Mutating a minibinder against a DUF3601 protein

The target is a DUF3601 domain-containing protein from Bacteroidota.

Target sequence: MVSVETCNGHLSDLRQGDRIKVIRGFKDFDGDEIKPDTVWTFVSYNYFPYDDGYTFTFDEGVIRLAGIDERNVLVLENAPQYFDLLT

Starting minibinder sequence: GKNIRIEALRNEPDELSIMYTPNTNTLTIYVPPGGDIEEFLEIFVDNLGPDFVLSPEARAYLRKRGIDPEKFKARLRRFLARVLRRIRRQ

Predicted starting complex, target first:
């Protein structure tokens, strides 16, 4: 059993090629439902200081999380509660 | 020590964004089209780090777009500090 082990538990600590499994569902900043058991491979992210926002790009899709949204901050700052690292 | 590559690219996004590519330790700054934004990024790149200063031109640009320069600076400062700490630990 492997879980996400990121520095300080922040989702931006992912490294290219990390495979994650969503273990707790959430709605991203664009309103898209990110469902449990989703398995994606991380590529890169972009940070936007305008809304303290991130676009996380995976081979399979994107997840938008903005630091101005309280629900998104929980996901960003508590990544091990929402994702397992499958490596 | 480890070096961060900083690249400033003119491209299609009309907002400043910063991409971090871990495999190459590269921060890519996407610069929207426009004269004053180029000067802003040159000043920013020269002062990269948590202690950077926003120039009067950068502040004016942010205010024109309805962005509080102090919040922008605080967010960017915190983000850069996080990235730098992570790189130092690799």
């Amino acid at each position: 059993m492997v879980s996400v082990e990121t520095c300080n538990g922040h989702l931006s600590d992912l490294r290219q090629g990390d495979r994650i499994k969503v273990i707790r569902g959430f709605k991203d900043f664009d309103g898209d439902e990110i469902k449990p058991d989703t398995v994606w491979t991380f590529v890169s992210y972009n940070y936007f200081p305008y809304d303290d926002g991130y676009t996380f790009t995976f081979d399979e899709g994107v997840i938008r999380l903005a630091g101005i949204d309280e629900r998104n901050v929980l996901v960003l700052e508590n990544a091990p509660q929402y994702f397992d690292l499958l490596t | 020590g480890k070096n961060i590559r900083i690249e400033a690219l003119r491209n299609e996004p009309d907002e400043l964004s910063i991409m971090y590519t871990p495999n190459t330790n590269t921060l890519t700054i996407y610069v929207p089209p426009g004269g004053d934004i180029e000067e802003f990024l040159e000043i920013f790149v020269d002062n990269l780090g948590p202690d950077f200063v926003l120039s009067p031109e950068a502040r004016a640009y942010l205010r024109k777009r309805g962005i509080d320069p102090e919040k922008f600076k605080a967010r960017l400062r915190r983000f850069l500090a996080r990235v730098l700490r992570r790189i130092r630990r690799q």

All structures and effects on binding described here are computed predictions, not measurements.

What do Y20L and F79Y do to the starting design, our first parent? Binder Y20, on the second strand, rests against target Y45, while F79, on the third helix, meets target Y45, Y47 and Y54.

Prediction: The modelled interaction gets weaker. The binder shifts, L20 has no steady partner, and Y79 keeps only target Y47 and Y54. Losing Y45 from both positions is a plausible cause.

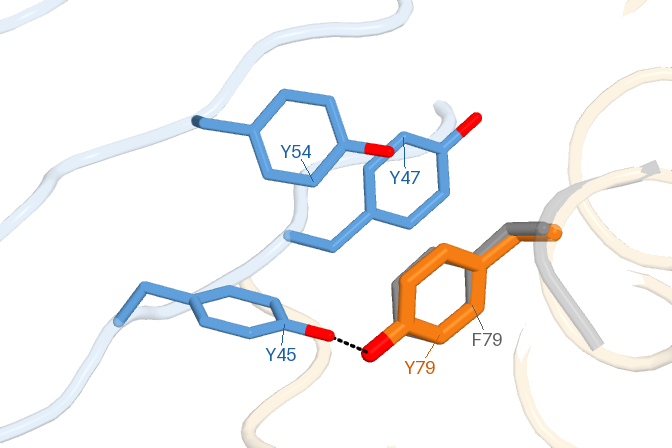
F79Y beside target Y45, Y47 and Y54, with the old side chain gray, the new one orange and target residues blue. Here and below, any dashes link polar atoms that lie close in one sampled model; some don't hold up in repeat predictions, and the text doesn't count them.

How about L16Q with R75T? Binder loop residue L16 touches target Y50 and hydrogen-bonds to it through the backbone. R75, on the third helix, hydrogen-bonds to target Y47 and the backbone of P49 and Y50, and lies against D52.

Prediction: This variant is strongly disfavored by the calculation and cannot be placed reliably. Threonine is probably too short to replace arginine's network, though L16Q may contribute.

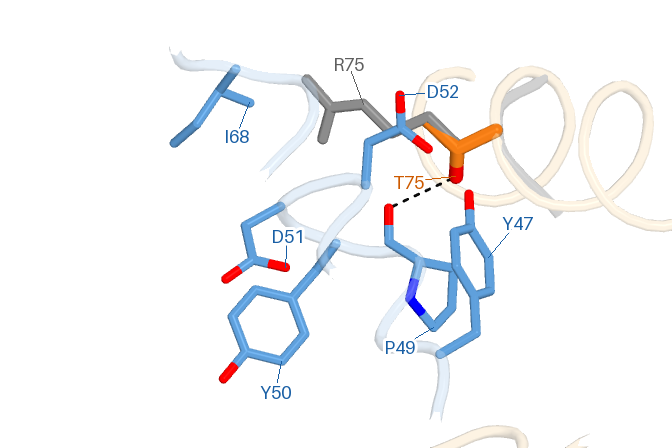
R75T with target Y47, P49, Y50, D51, D52 and I68.

What if S17F puts an aromatic ring on the binder's second strand, where serine touches target F48?

Prediction: The mutation is predicted to diminish binding. F17 still meets F48, but binder E15 loses contact with target Y50, and L16 loses its hydrogen bond there. The added bulk may displace the neighboring loop.

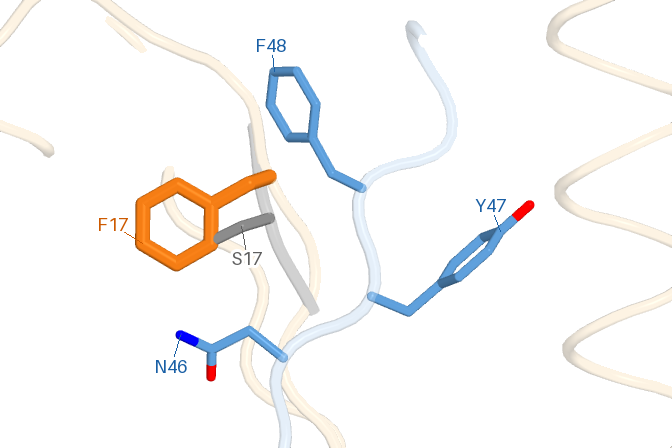
S17F beside target N46, Y47 and F48.

How does the third helix respond to L76F and R82L? Binder L76 contacts target P49, and R82 leans on target H10.

Prediction: The pair is predicted to be damaging. No dependable binding arrangement emerges, so the contacts cannot show which mutation is responsible.

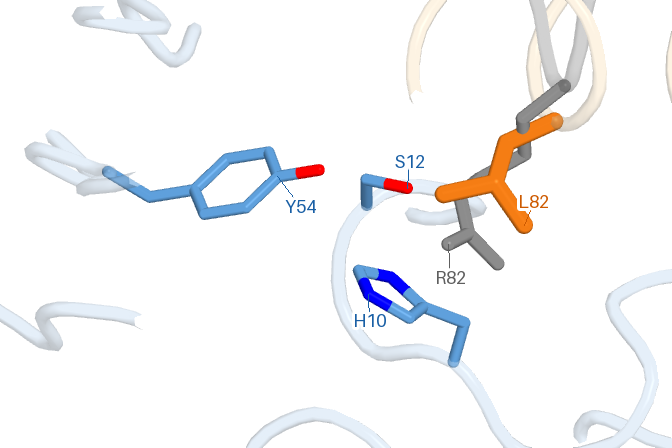
R82L near target H10, S12 and Y54.

What happens with D46S and Y61R? Binder D46, on the first helix, has no steady target contact, and Y61, on the second, only grazes target Y50.

Prediction: The variant is favored by the calculation and becomes the parent. Neither new residue holds a target contact, and binder R86 loses a hydrogen bond to the backbone of target D13. The binder becomes more positive, which might suit this acidic target, but the contacts do not explain the gain.

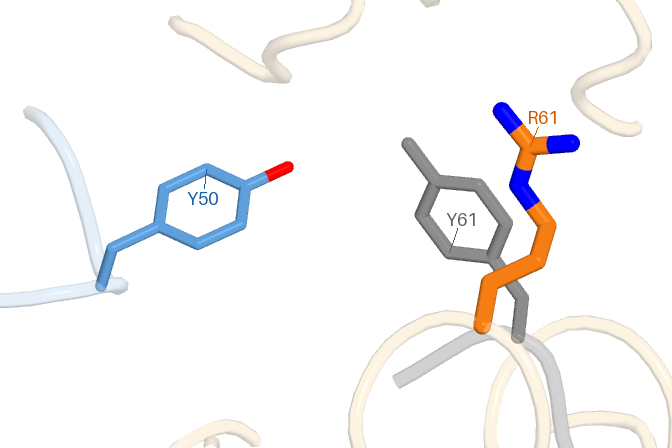
Y61R near target Y50.

What comes of combining I18W, M19V, F72E and V83F? On the binder's second strand, I18 pairs backbones with target Y47, and M19 touches target N46. On the third helix, F72 covers target P49 and Y50, while V83 brushes target Y45.

Prediction: Binding is predicted to diminish sharply, and the binder's placement is uncertain. A charged glutamate against proline and tyrosine rings could be costly, but four simultaneous mutations leave the cause open.

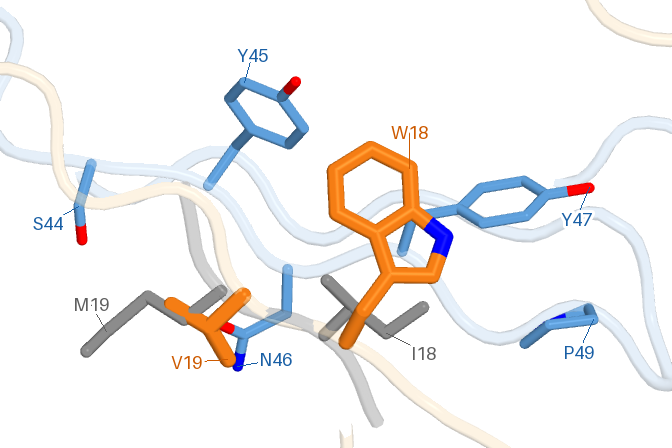
I18W and M19V with target S44, Y45, N46, Y47 and P49.

And I18N with L76F? Binder I18 makes that backbone hydrogen bond to target Y47, and L76 lightly touches target Y47 and P49 in this parent.

Prediction: The calculation strongly disfavors the pair and finds no trustworthy arrangement. Both variants containing L76F fare poorly, hinting at limited room there, although neither isolates it.

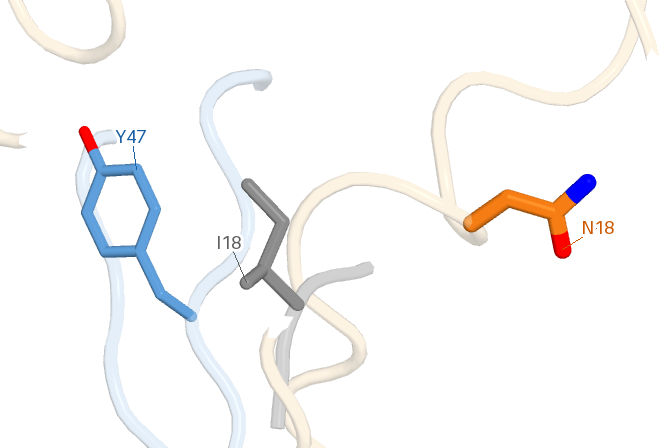
I18N beside target Y47, with the variant overlaid on the parent's pose.

What does a negative charge do at N23D? This binder loop asparagine touches target Q16 and hydrogen-bonds to it.

Prediction: The mutation is predicted to boost binding and is carried forward. D23 forms a salt bridge with target R15, and that charge pairing is the likely benefit. The nearby strand also adjusts: binder S17 gains a hydrogen bond to target N46, and M19 replaces Y20 in lying against target Y45.

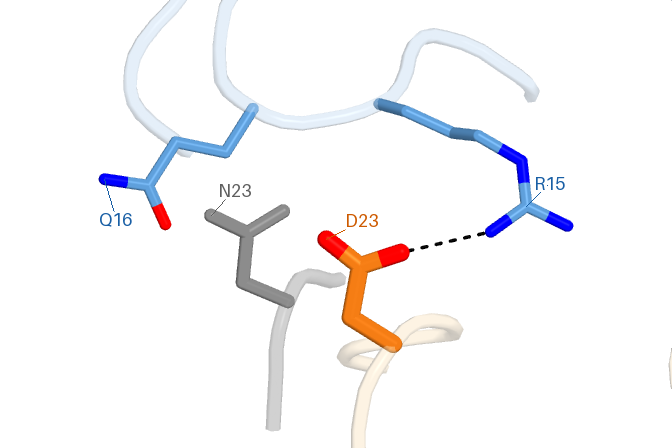
N23D with target R15 and Q16.

How do Y20F, R75Y, F79I and R89G fare together? Binder Y20 hydrogen-bonds through its backbone to target Y45, R75 engages the target's Y47 to D52 stretch, and F79 meets target Y45, Y47 and Y54. R89, late in the third helix, forms a salt bridge with target D13.

Prediction: The modelled interaction gets much weaker, with no reliable placement. Removing two interacting arginines and an aromatic ring probably strips away several supports at once.

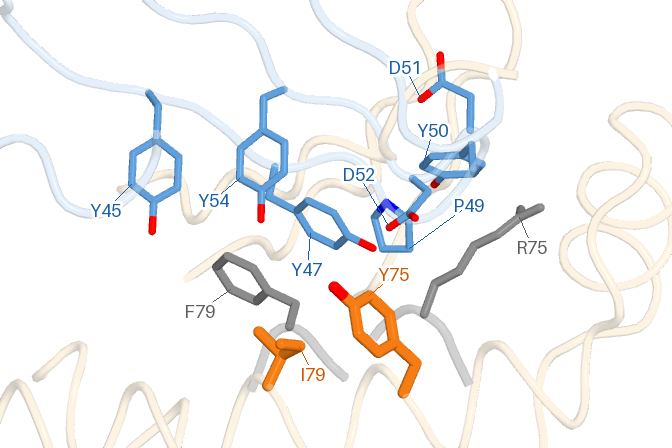
R75Y and F79I overlaid on the parent's pose, with target Y45, Y47, P49, Y50, D51, D52 and Y54.

What about M19N alone, which puts a polar amide where the binder's methionine rests on target Y45?

Prediction: It is disfavored by the calculation. N19 hydrogen-bonds to target S44, N46 and the Y45 backbone, but binder D23 loses its salt bridge to target R15, and S17 its bond to target N46. The new hydrogen bonds apparently do not repay those losses.

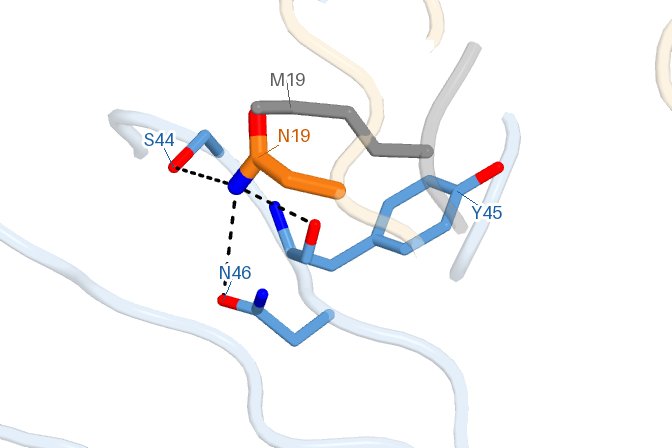
M19N beside target S44, Y45 and N46.

What follows from F72V, R86Y, R89K and Q90E? Binder F72 sits against target P49 and Y50. R86 and R89 form salt bridges with target D13, and R86 also bonds to the S12 and D13 backbone, close to the like charge of target R15. The binder's terminal Q90 skims R15.

Prediction: The set is predicted to be very damaging. Y86 hydrogen-bonds to target R15, but both salt bridges disappear. K89 only grazes target C7, E90 has no steady partner, and V72 retains just target Y50. Lost charge pairing and reduced nonpolar contact may both matter.

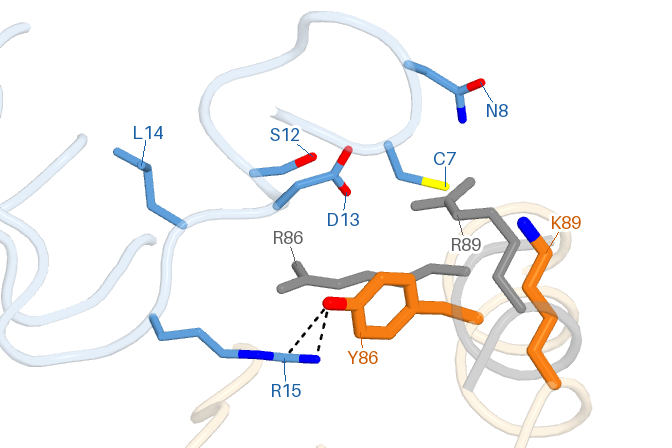
R86Y and R89K with target C7, N8, S12, D13, L14 and R15.

What if F72V and F79L swap two binder rings for smaller aliphatic groups? F72 contacts target P49 and Y50, and F79 contacts target Y45, Y47 and Y54.

Prediction: The modelled interaction becomes far weaker. V72 keeps only target P49, and L79 no longer reaches target Y45. Hydrophobicity alone seems insufficient, with the breadth of a ring probably needed at one or both sites.

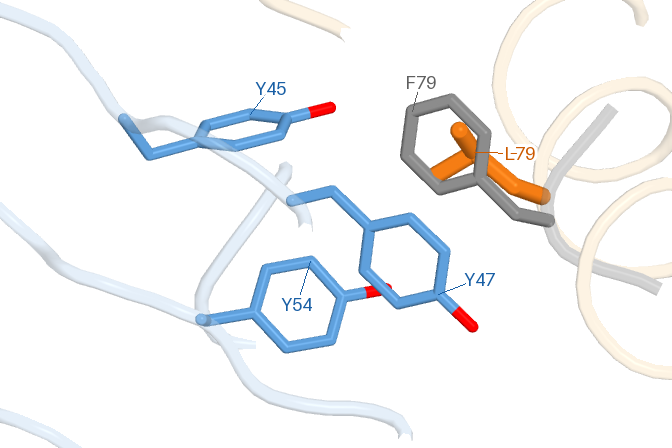
F79L among target Y45, Y47 and Y54.

How does L16P perform alongside E42A, I43F and N47L? Binder L16 touches target Y50 and makes a backbone hydrogen bond to it. The other three, on the binder's first helix, have no lasting target contacts.

Prediction: The combination is heavily disfavored by the calculation. P16 still touches Y50 but loses the hydrogen bond, and the helix positions remain unengaged. Proline's constrained backbone is one suspect, and changes within the binder's fold are another.

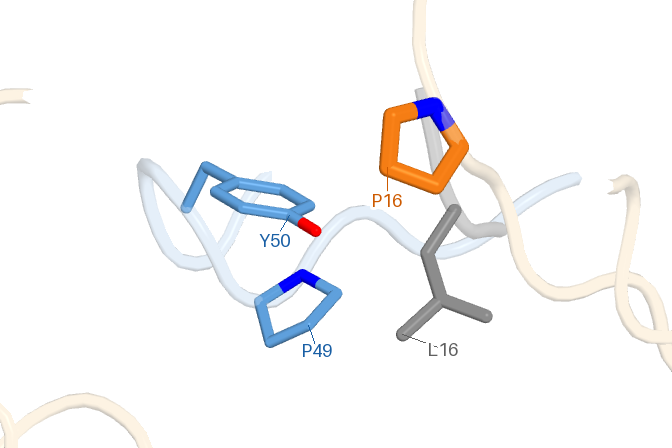
L16P beside target P49 and Y50.

What do the conservative swaps D23E, L62I, L76I and R86K do? Binder D23 pairs with target R15, while L62, on the second helix, touches target Y50, and L76 touches target P49. R86 holds target S12 and D13.

Prediction: Together they are predicted to diminish binding greatly. E23 loses the salt bridge and I62 leaves Y50, while I76 stays on P49. K86 keeps the D13 salt bridge but loses the bond to that residue's backbone. Length and branching appear to matter even when charge is preserved.

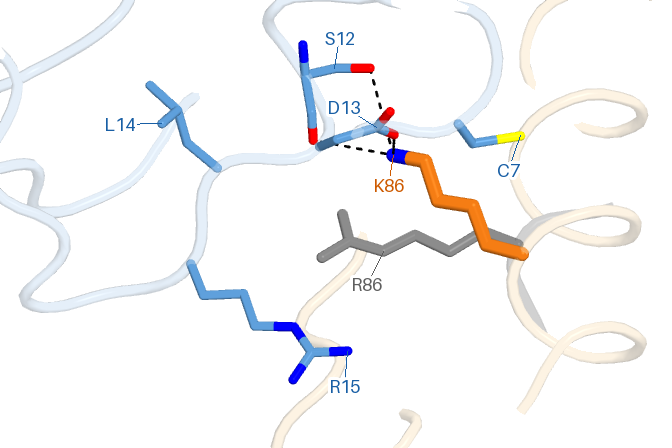
R86K with target C7, S12, D13, L14 and R15.

What does L16P do by itself, replacing the binder leucine that touches and hydrogen-bonds to target Y50?

Prediction: This single mutation is predicted to be severely damaging. P16 remains against Y50 without the hydrogen bond, and binder Y20 loses its backbone bond to target Y45. Proline lacks an amide hydrogen and restricts the backbone, so it may distort the entry into the second strand.

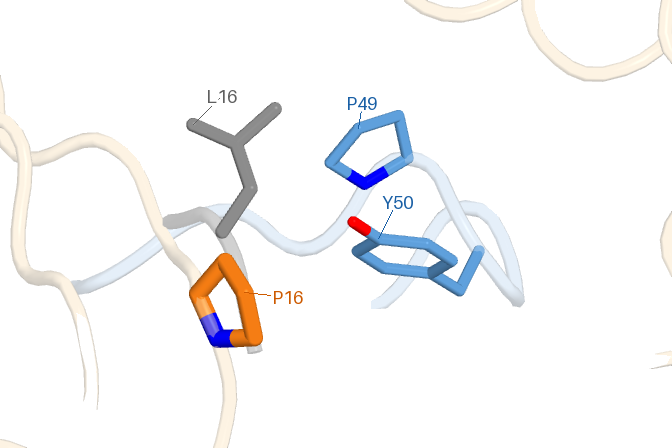
L16P with target P49 and Y50.

What is the effect of I29V and R85D? Neither binder I29, on the third strand, nor R85, on the third helix, has a steady target partner.

Prediction: The pair is predicted to be tolerated, with essentially no change, and the parent stays. V29 remains unengaged and D85 only brushes target N8, consistent with both lying outside the main interface.

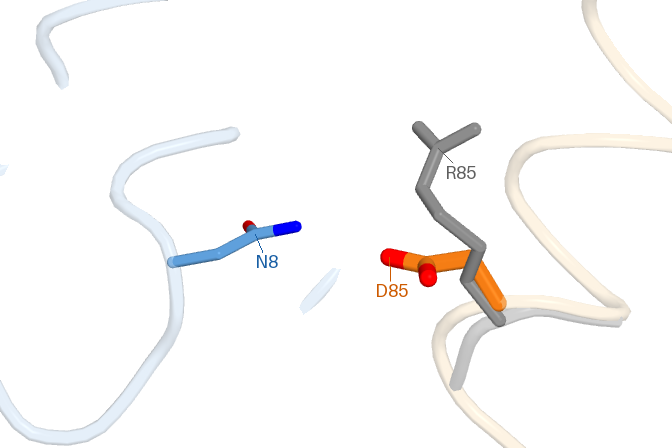
R85D near target N8.

What happens with I18S, M19N, Y30R and L41R? Binder I18 pairs backbones with target Y47, and M19 rests on target Y45. Y30, on the third strand, grazes target N46, while L41, on the first helix, has no steady target contact.

Prediction: The combination is predicted to be advantageous and becomes the parent. S18 keeps the backbone bond, N19 lies against Y45, and R30 hydrogen-bonds to N46, while R41 stays unengaged. Binder L16 gains contact with target P49 but loses its hydrogen bond to Y50. The R30 bond or the added positive charge may help, though no mutation can take sole credit. M19N was disfavored alone, but here the salt bridge from binder D23 survives, suggesting that context matters.

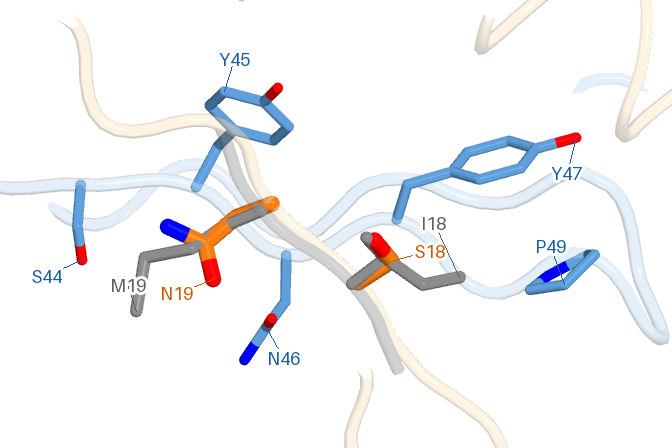
I18S and M19N with target S44, Y45, N46, Y47 and P49.

That variant is the best overall, and its modelled interaction is far stronger than the starting design's, with a confidently predicted interface. It carries I18S, M19N, N23D, Y30R, L41R, D46S and Y61R.

Final sequence: GKNIRIEALRNEPDELSSNYTPDTNTLTIRVPPGGDIEEFREIFVSNLGPDFVLSPEARARLRKRGIDPEKFKARLRRFLARVLRRIRRQ

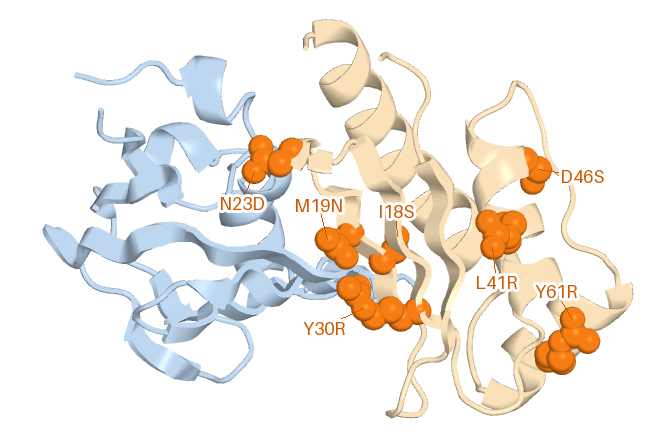
The whole final complex, with the target pale blue, the binder pale orange and side chains that differ from the start as orange spheres.

So what does this target want? The predictions favor a binder strand whose backbone bonds to target Y47 and Y45 from positions 18 and 20, with a small residue at 17. Around it they favor broad nonpolar contacts: phenylalanine at 79 against target Y45 and Y47, and phenylalanine at 72 and leucine at 16 against target P49 and Y50. Among polar contacts, the clearest preference is aspartate at 23, facing target R15. The best design also uses arginine at 75 for the target's Y50 backbone, at 86 for the S12 and D13 backbone, and at 30 for target N46.

The calculations argue against proline at binder position 16, phenylalanine at 17 and asparagine at 19 on its own. Less directly, since these mutations came in groups, they also discourage shrinking the rings at 72 and 79, enlarging L76, lengthening D23 and replacing R75 or R86.